Researcher: The target is a Ribonucleases P/MRP subunit Pop8-like domain-containing protein from Ceratobasidiaceae: MSKAKSRTLESPYHYIFLEVSPPTEHLSLRYAIQKALQQTFGITRAGIAVDILSEEGDSVVIRVVSEDAKYVVSALPTWSNPTMRVLKETPFLPSGDIIDE

The starting antibody Fv, numbered sequentially along each chain, is: VH: QVQLVQSGGEVKKPGASVKVSCKASGYTSTYRYLSWVRQAPGQGLEWMGWINLDNGKTNYEQKFQGRVTMTTDTSTGTAYMELRSLTSDDTAVYYCARLRVFIIGSDMVMFADVWGQGTTVTVSS VL: DIQLTQSPDSLAVSLGERATINCKSSQSLFNEFNQDSDLAWYQQKPGQPPKLLIYWVDIRNSGVPDRFSGSGSGTDFTLTISSLQAEDVAVYYCQQSLQQRLTFGGGTKVDIK

Computed backbone of the complex, before any changes:
């Protein structure tokens, strides 16, 4: 059967759950994320906006625009100080319960 | 990395209280949640509650409401669990465990990734 | 309140054989915020504290051998030890964390046949 075109309500964001080892403070983590993107995809993707929604020890949740999620998920595991392991990615988070920084 | 070291075992009489301590070595303020879990001889794991080490907020299992108090001393990095009005049913090994927590919105997902060595509390007449 | 029921209570498995442990929840453990089930597995060897093996159904904790795997969704979950080793003799517990509370299953004892 050919792939049918579906029309679903698309989330504008993807939410990515990370294990960051060792635990890394906010500004250093932003730097590491940006450098991983630059290392993997060059300057074209270095400007991808990444929102860090929460940090609890090594447990981090980030938000990116949905179109950018594939680049972030591909790039972060390539970095090694800190290591950034992608545990899961989801396009959905119920509105009204999101805690922004 | 983080290692949880608990106070030594205790023998108590019925009606007494016990206070167990738990101290993280290699402590950092980035690990904010600690749980207490007990295990009676030959039995499974029983969750007692958790405490937020930054603000002292607690969430107790209903069975222990009114008998348990969990506290923290941020100056020493030590957490405490006090259980009052002990009976022989409270004979158990008491564990502290660091919770790995993912927070998004009002949701929390919690797993106990580092455990203390356990503290044996024996209640006998 | 969510109840977790493990089966079997105990099993004996020959070295190198597959061990399968089940955990059933009284209600769905699906969490719409993270689009997965909030289910973990712990190993407890005699005289030792529990050790986290698997979280979020199927994610192995650091240092856990590849022979441990988790699966399931909704209410039914499985821990599999693909080739039992002597050091895997232990009691295994499932755990859930919905509603900011932790609930453990009753445990499954695994022995060598």
């Amino acid at each position: 059967m050919s792939k049918a075109k579906s029309r679903t309500l698309e989330s504008p964001y993807h939410y990515i759950f990370l294990e960051v080892s060792p635990p890394t403070e906010h500004l250093s983590l932003r730097y590491a994320i940006q450098k991983a993107l630059q290392q993997t995809f060059g300057i074209t993707r270095a400007g991808i906006a990444v929102d860090i929604l929460s940090e609890e020890g090594d447990s981090v949740v980030i938000r990116v625009v949905s179109e950018d999620a594939k680049y972030v998920v591909s790039a972060l595991p390539t970095w090694s100080n800190p290591t950034m392991r992608v545990l899961k990615e989801t396009p959905f988070l119920p509105s009204g319960d999101i805690i922004d920084e | 990395q983080v290692q949880l070291v608990q106070s030594g075992g205790e023998v108590k009489k019925p009606g007494a209280s016990v206070k167990v301590s738990c101290k993280a070595s290699g402590y950092t303020s980035t690990y904010r949640y600690l749980s207490w879990v007990r295990q009676a001889p030959g039995q499974g794991l029983e969750w007692m509650g958790w405490i937020n080490l930054d603000n002292g907020k607690t969430n107790y299992e209903q069975k222990f409401q009114g008998r348990v108090t969990m506290t923290t001393d941020t100056s020493t990095g030590t957490a405490y669990m006090e259980l009052r009005s002990l009976t022989s049913d409270d004979t158990a090994v008491y564990y502290c465990a660091r919770l790995r927590v993912f927070i998004i919105g009002s949701d929390m997902v919690m797993f106990a990734d580092v455990w203390g060595q356990g503290t044996t509390v024996t209640v006998s007449s | 309140d969510i109840q977790l029921t493990q089966s079997p209570d105990s099993l004996a498995v020959s070295l190198g054989e597959r061990a399968t442990i089940n955990c059933k929840s009284s209600q769905s453990l699906f969490n719409e915020f993270n689009q997965d089930s909030d289910l973990a597995w712990y190993q407890q060897k005699p005289g030792q504290p529990p050790k986290l093996l698997i979280y979020w159904v199927d994610i192995r904790n650091s240092g856990v051998p590849d022979r441990f795997s988790g699966s399931g969704s909704g209410t039914d979950f499985t821990l599999t030890i693909s080739s039992l080793q002597a050091e895997d003799v232990a009691v295994y517990y499932c755990q859930q964390s919905l509603q900011q509370r932790l609930t453990f299953g009753g445990g499954t004892k695994v022995d060598i046949k």

Modeller: All structures and binding outcomes here are computed predictions rather than measurements.

Researcher: The first round is light Asn34Ile in CDR-L1, where the asparagine rests against target Phe17. Does it make the binder stick better?

Modeller: Yes, predicted binding improves, and this becomes the incumbent, the design that further substitutions build on. Isoleucine contacts the same Phe17, and its nonpolar side chain probably suits the aromatic ring better than a polar amide does.

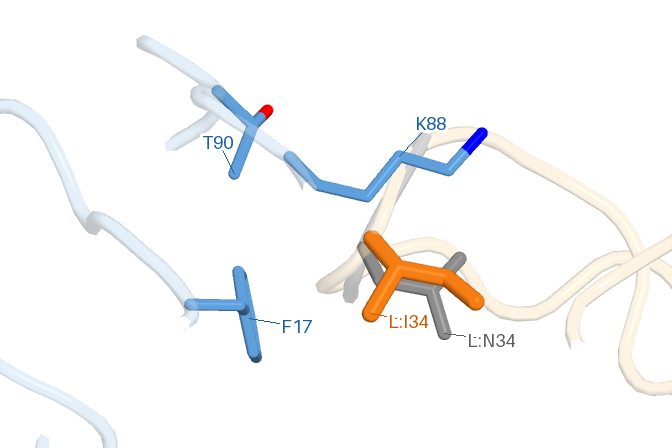
Light Asn34Ile near target Phe17, Lys88 and Thr90, with the old side chain gray, the new one orange and target residues blue. In every panel, a dashed line is a polar contact in that particular model; the text counts only contacts that most of the models share.

Researcher: Next come heavy Gly105Lys and Asp107Thr in CDR-H3, light Asn61Ala in CDR-L2, and the reversion light Ile34Asn. Only the isoleucine has a steady contact, with target Phe17. Do these reduce binding?

Modeller: Yes, they are predicted to reduce it, so the incumbent stays. The variant cannot be placed reliably on the target. Undoing the earlier gain may contribute, but the four effects cannot be separated.

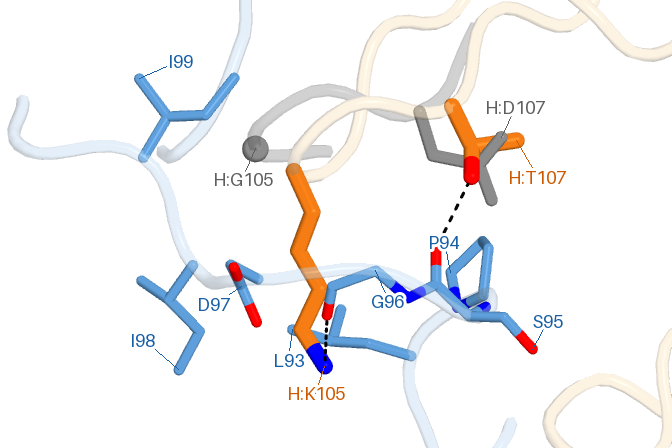
Heavy Gly105Lys and Asp107Thr beside the target stretch from Leu93 to Ile99.

Researcher: In CDR-H3, heavy Ile103 lies against target Glu56 and hydrogen-bonds through its backbone to target Ser54. Which binds more strongly, heavy Ile103Lys or the incumbent?

Modeller: The variant appears stronger in the predictions and is carried forward. The backbone bond survives, the packing against Glu56 goes, and heavy Tyr27 now meets target Pro23. A positive charge may suit this acidic stretch of the target, although the lysine shows no salt bridge here.

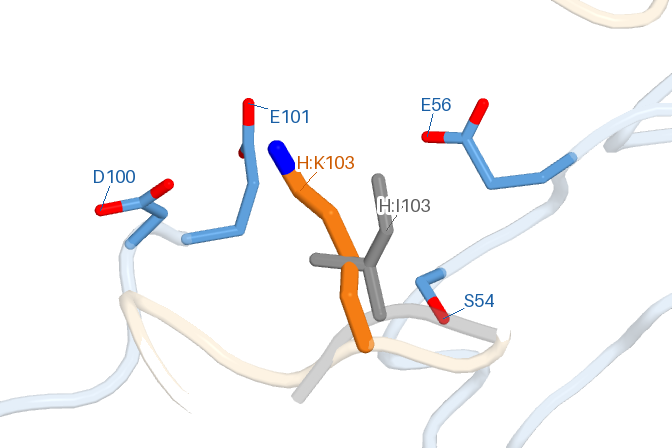
Heavy Ile103Lys with target Ser54, Glu56, Asp100 and Glu101.

Researcher: Light Asp36 in CDR-L1 sits against target Lys88 and forms a salt bridge with it. In what direction, if any, would light Asp36Ser move binding?

Modeller: Downward, by prediction, so aspartate stays. Serine only grazes Lys88, and nearby contacts shift, with light Phe33 replacing light Gln35 on target Thr90. Serine probably gives up the charge pairing while being too small to offer packing in return.

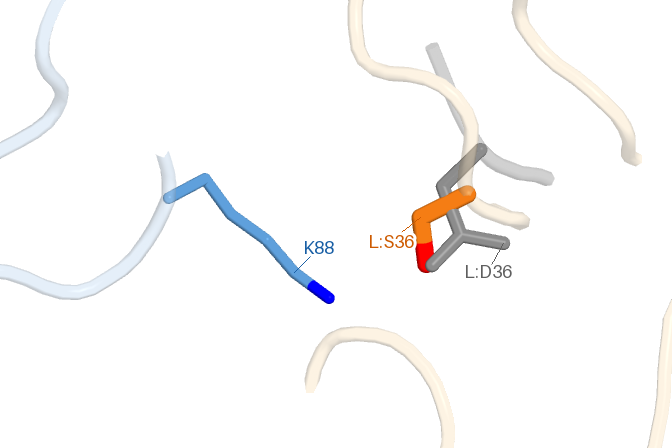
Light Asp36Ser beside target Lys88.

Researcher: This round combines heavy Asn55Ser, Arg100Lys and Ile104Val with light Gln100Gly. In CDR-H3, Arg100 forms salt bridges with target Glu19 and Asp58 and a hydrogen bond with Ser59, while heavy Ile104 touches target Tyr15, Leu53 and Val61. The other two, in CDR-H2 and CDR-L3, lack lasting contacts. Does the combination weaken or strengthen association?

Modeller: It strengthens the modelled association, and all four are kept. Heavy Lys100 retains both bridges and the hydrogen bond, and heavy Val104 touches target Val61 and Pro94. The other two still make no steady contact. Heavy Ser106 and Asp107 gain hydrogen bonds to the backbone of target Ser95, so CDR-H3 may settle better, but no single substitution can be credited.

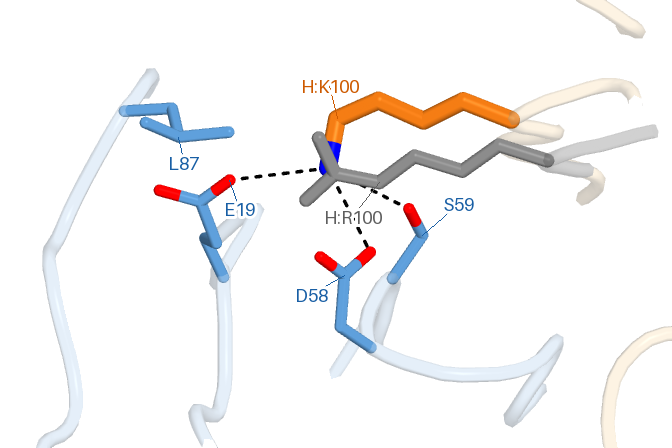
Heavy Arg100Lys with target Glu19, Asp58, Ser59 and Leu87.

Researcher: Now take heavy Tyr31Asn in CDR-H1 with heavy Asn52His in CDR-H2. The tyrosine covers target Gly57 and hydrogen-bonds to both backbone and side chain of target Asp58; heavy Asn52 has no regular target partner. Does the pair improve binding?

Modeller: No, predicted binding worsens, and neither is kept. Heavy Asn31 only brushes target Glu56 through Asp58, heavy His52 finds no partner, and heavy Arg32 loses its salt bridge to target Glu56. Losing the tyrosine's reach seems the likelier cause.

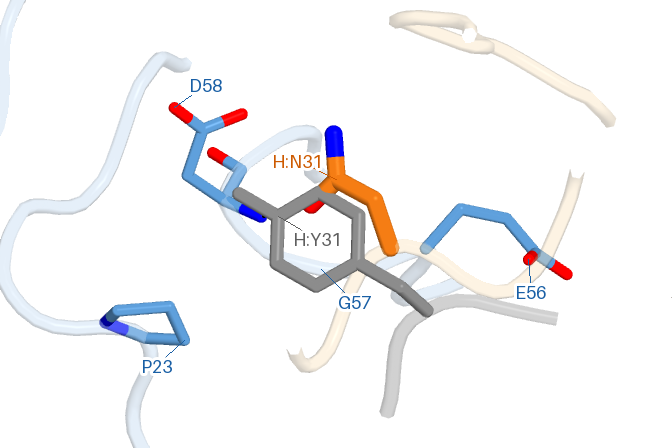
Heavy Tyr31Asn with target Pro23, Glu56, Gly57 and Asp58.

Researcher: Does heavy Tyr31Asn alone, replacing that same ring at target Gly57 and Asp58, reduce binding?

Modeller: Yes, it lowers computed binding by itself, and the incumbent stands. Asparagine scarcely reaches Gly57 and makes neither bond to Asp58. Glycine leaves the target backbone exposed, which plausibly favors a broad ring lying over it.

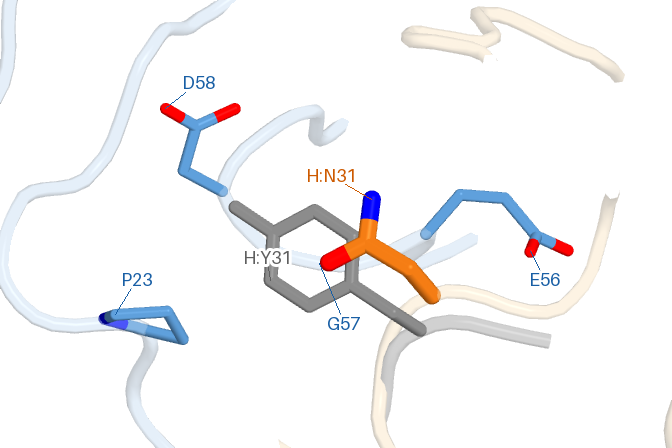
Heavy Tyr31Asn near target Pro23 and Glu56 through Asp58.

Researcher: Heavy Gly105 in CDR-H3 just skims target Ser95 and Asp97, and light Asn61 in CDR-L2 has no steady contact. How does heavy Gly105Glu with light Asn61His rank against the incumbent?

Modeller: The variant is predicted to be stronger and becomes the incumbent. Neither new side chain holds the target steadily. Light Gln35 regains target Thr90, while heavy Val104 loses target Pro94 and heavy Ser106 loses its bonds to target Ser95. These contacts do not explain the gain.

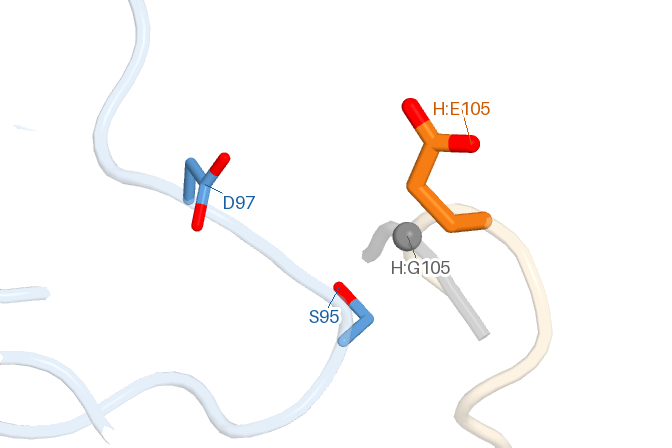
Heavy Gly105Glu with target Ser95 and Asp97.

Researcher: In this new incumbent, heavy Tyr31 lies over target Gly57 and Asp58, with both hydrogen bonds intact. Which way, if any, does heavy Tyr31Asn move binding now?

Modeller: Downward again in the predictions, so tyrosine remains. Asparagine makes only glancing contact with that turn. A salt bridge appears between light Asp58 and target Lys88, but apparently cannot make up for the missing ring and hydroxyl.

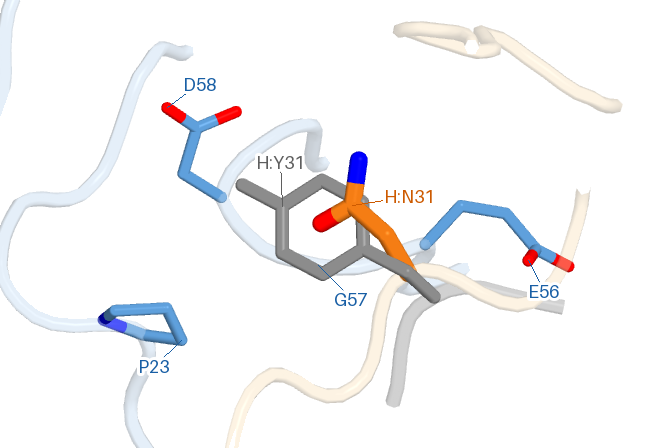
Heavy Tyr31Asn beside target Pro23, Glu56, Gly57 and Asp58.

Researcher: Next are heavy Lys100Arg and Phe102Leu in CDR-H3. The lysine bonds with target Glu19, Asp58 and Ser59; the phenylalanine nestles among target Phe17, Ser59, Val61 and Leu87. Does this pair weaken or strengthen association?

Modeller: It greatly weakens predicted association and is dropped. No dependable bound arrangement emerges, so new contacts cannot be read. Since arginine made the same bonds in an earlier design, I suspect the loss of the aromatic ring, though this round does not isolate it.

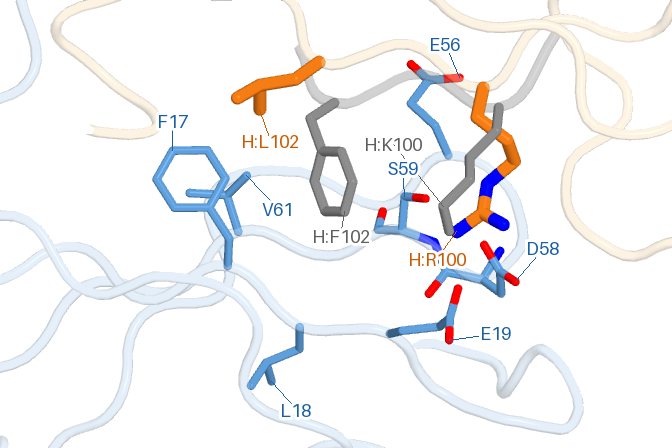
Heavy Phe102Leu and Lys100Arg, laid onto the earlier design's pose, with target Phe17, Glu19, Asp58, Ser59 and Val61.

Researcher: Heavy Met110 in CDR-H3 has no persistent target contact. Does heavy Met110Ala help the binder stick?

Modeller: No, modelled binding gets worse, and methionine stays. Alanine has no steady contact either, so the interface offers no explanation. Methionine may support the loop's shape from within the antibody.

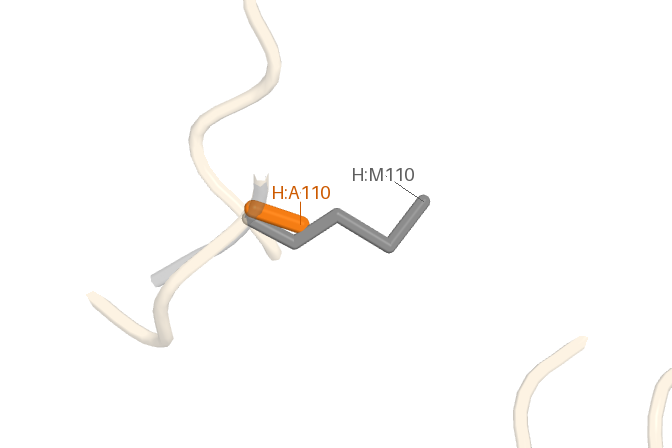
Heavy Met110Ala, with no target residue close enough to draw.

Researcher: Consider heavy Asp107Glu with light Asp36Leu. The heavy aspartate currently has no stable target partner, while the light one packs and pairs with target Lys88. Do they reduce binding?

Modeller: No, predicted binding holds about level, and the incumbent is retained. Light Leu36 lies against target Phe17 and Lys88, heavy Glu107 remains unengaged, and heavy Lys103 gains a salt bridge to target Glu56. Unlike serine, leucine may replace the lost charge pairing with nonpolar packing, though the heavy substitution could also be compensating.

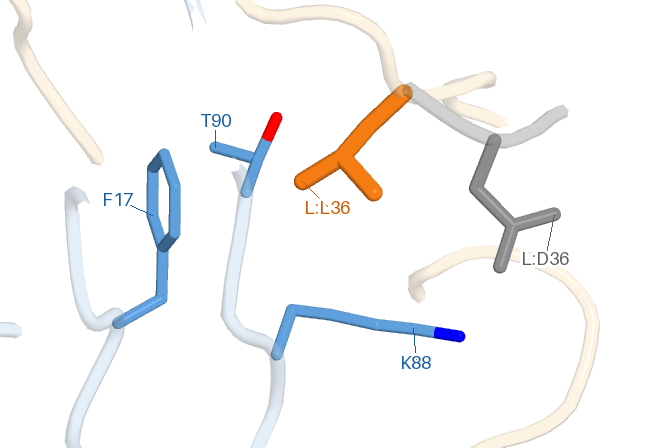
Light Asp36Leu with target Phe17, Lys88 and Thr90.

Researcher: Light Tyr55, a framework residue, leans on target Leu87. Which binds more strongly, light Tyr55Ala or the incumbent?

Modeller: The incumbent, by a wide predicted margin, so it stays. Alanine loses Leu87, and heavy Tyr31 and Lys100 each lose a hydrogen bond, to target Asp58 and Ser59 respectively. The light tyrosine probably both covers the leucine and helps position the whole antibody.

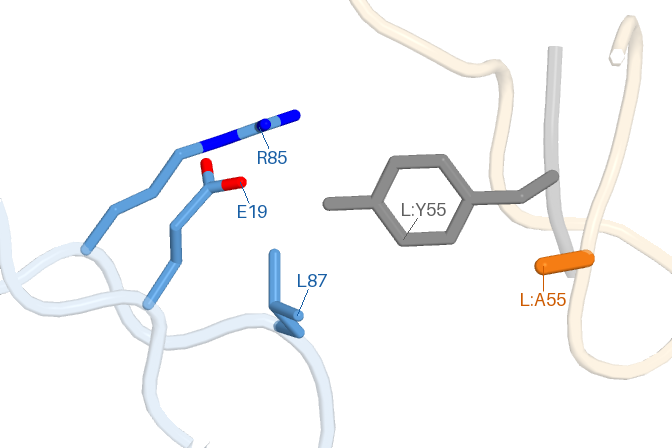
Light Tyr55Ala with target Glu19, Arg85 and Leu87.

Researcher: Heavy Tyr31Lys replaces the ring that covers target Gly57 and bonds to target Asp58. In what direction, if any, would binding move?

Modeller: Sharply downward in the predictions, and the substitution is discarded. Lysine makes no lasting target contact despite the acidic residues nearby. Opposite charge alone seems unable to replace tyrosine's fit against this turn.

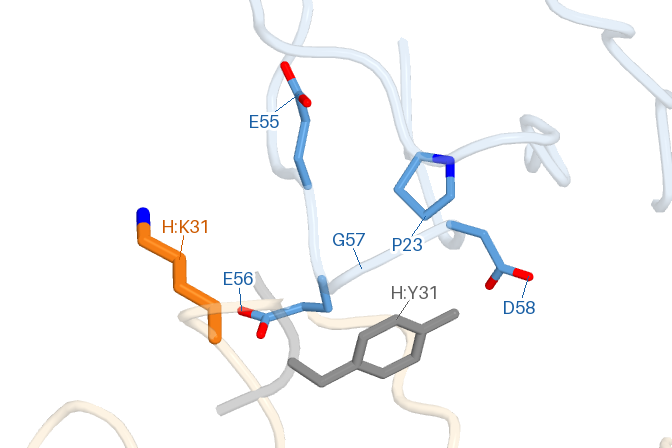
Heavy Tyr31Lys with target Pro23 and Glu55 through Asp58.

Researcher: Heavy Tyr33 in CDR-H1 only grazes target Glu56. Does heavy Tyr33Val weaken or strengthen association?

Modeller: It weakens the computed association and is not kept. Valine has no steady target contact, and heavy Tyr31 loses its packing on target Gly57 and both bonds to target Asp58. That suggests heavy Tyr33 helps hold its neighbor in place.

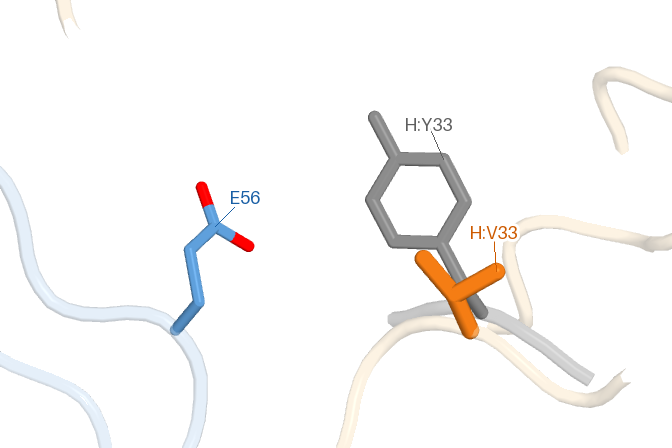
Heavy Tyr33Val near target Glu56.

Researcher: This round joins heavy Tyr31Leu, Lys103Ile and Val104Phe with light Ile34Asp. On the target, the tyrosine holds Gly57 and Asp58, the lysine's backbone bonds to Ser54, the valine touches Leu53 and Val61, and the isoleucine meets Phe17. Does the set improve binding?

Modeller: No, predicted binding is far worse, and none is kept. Heavy Leu31 disengages, heavy Ile103 keeps the backbone bond and touches target Glu56, and heavy Phe104 retains only target Leu53. Light Asp34 still meets target Phe17 and adds a backbone bond to target Lys88. Heavy Thr30 also loses its backbone bond to target Gly57. Earlier rounds make the lost tyrosine, lysine and isoleucine all plausible causes.

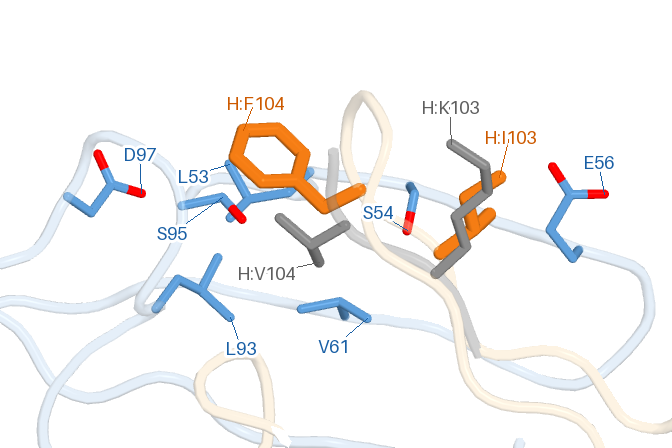
Heavy Val104Phe and Lys103Ile with target residues including Leu53, Ser54, Glu56 and Val61.

Researcher: Heavy Lys103 holds the target only through that backbone bond to Ser54. Does heavy Lys103Asn reduce binding?

Modeller: Yes, the predicted reduction is large, so lysine stays. Asparagine keeps the bond and adds packing and a hydrogen bond with target Glu56, but heavy Thr30, Tyr31 and Lys100 each lose a hydrogen bond along target Gly57 to Ser59. As with isoleucine, the missing positive charge may matter more than the added local contact.

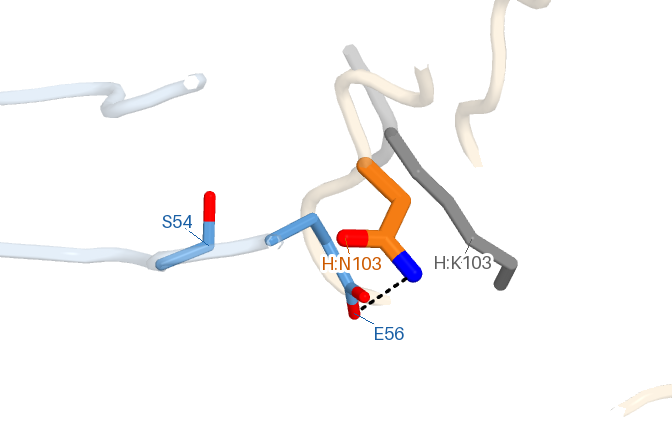
Heavy Lys103Asn with target Ser54 and Glu56.

Researcher: Heavy Phe102Ile replaces the ring seated among target Phe17, Ser59, Val61 and Leu87. How does it rank against the incumbent?

Modeller: The incumbent is expected to bind more strongly and is retained. Of those four partners, isoleucine keeps only Phe17. New contacts elsewhere, including a salt bridge from light Asp58 to target Lys88, do not compensate. A smaller, branched side chain probably cannot span this patch as a flat ring does.

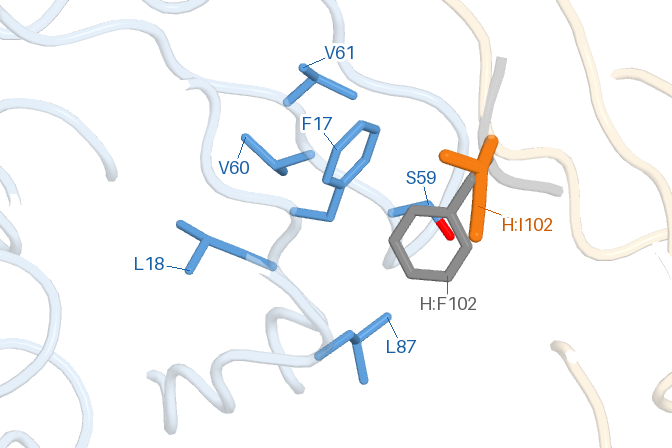
Heavy Phe102Ile with target residues including Phe17, Ser59, Val61 and Leu87.

Researcher: Which design is best overall?

Modeller: The incumbent from round eight, with heavy Asn55Ser, Arg100Lys, Ile103Lys, Ile104Val and Gly105Glu, and light Asn34Ile, Asn61His and Gln100Gly. It is predicted to bind far better than the start, with moderate confidence in its interface. Its sequence is: VH: QVQLVQSGGEVKKPGASVKVSCKASGYTSTYRYLSWVRQAPGQGLEWMGWINLDSGKTNYEQKFQGRVTMTTDTSTGTAYMELRSLTSDDTAVYYCARLKVFKVESDMVMFADVWGQGTTVTVSS VL: DIQLTQSPDSLAVSLGERATINCKSSQSLFNEFIQDSDLAWYQQKPGQPPKLLIYWVDIRHSGVPDRFSGSGSGTDFTLTISSLQAEDVAVYYCQQSLQGRLTFGGGTKVDIK

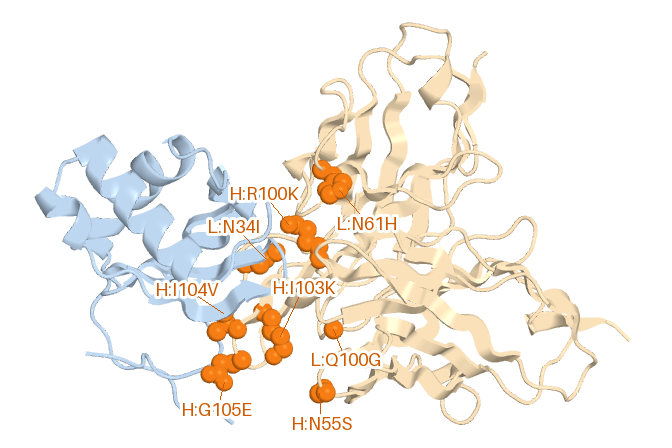
The whole final complex, with the target pale blue, the binder pale orange and side chains that differ from the start as orange spheres.

Researcher: What does this target want from a binder?

Modeller: The predictions favor aromatic and nonpolar cover over target Phe17, Val61 and Leu87: rings at heavy Phe102 and light Tyr55, and a hydrophobic residue at light 34. Beside target Lys88, light 36 seems to need either aspartate's charge or, less certainly, leucine's packing.

Around the target's acidic turn, Glu56 to Asp58, they favor tyrosine at heavy 31, lysine at heavy 103, and a positive residue at heavy 100 bridging target Glu19 and Asp58. They disfavor trading those rings for smaller or flexible side chains, putting serine at light 36, and trimming heavy Tyr33 or Met110, which appear to matter despite making little or no target contact.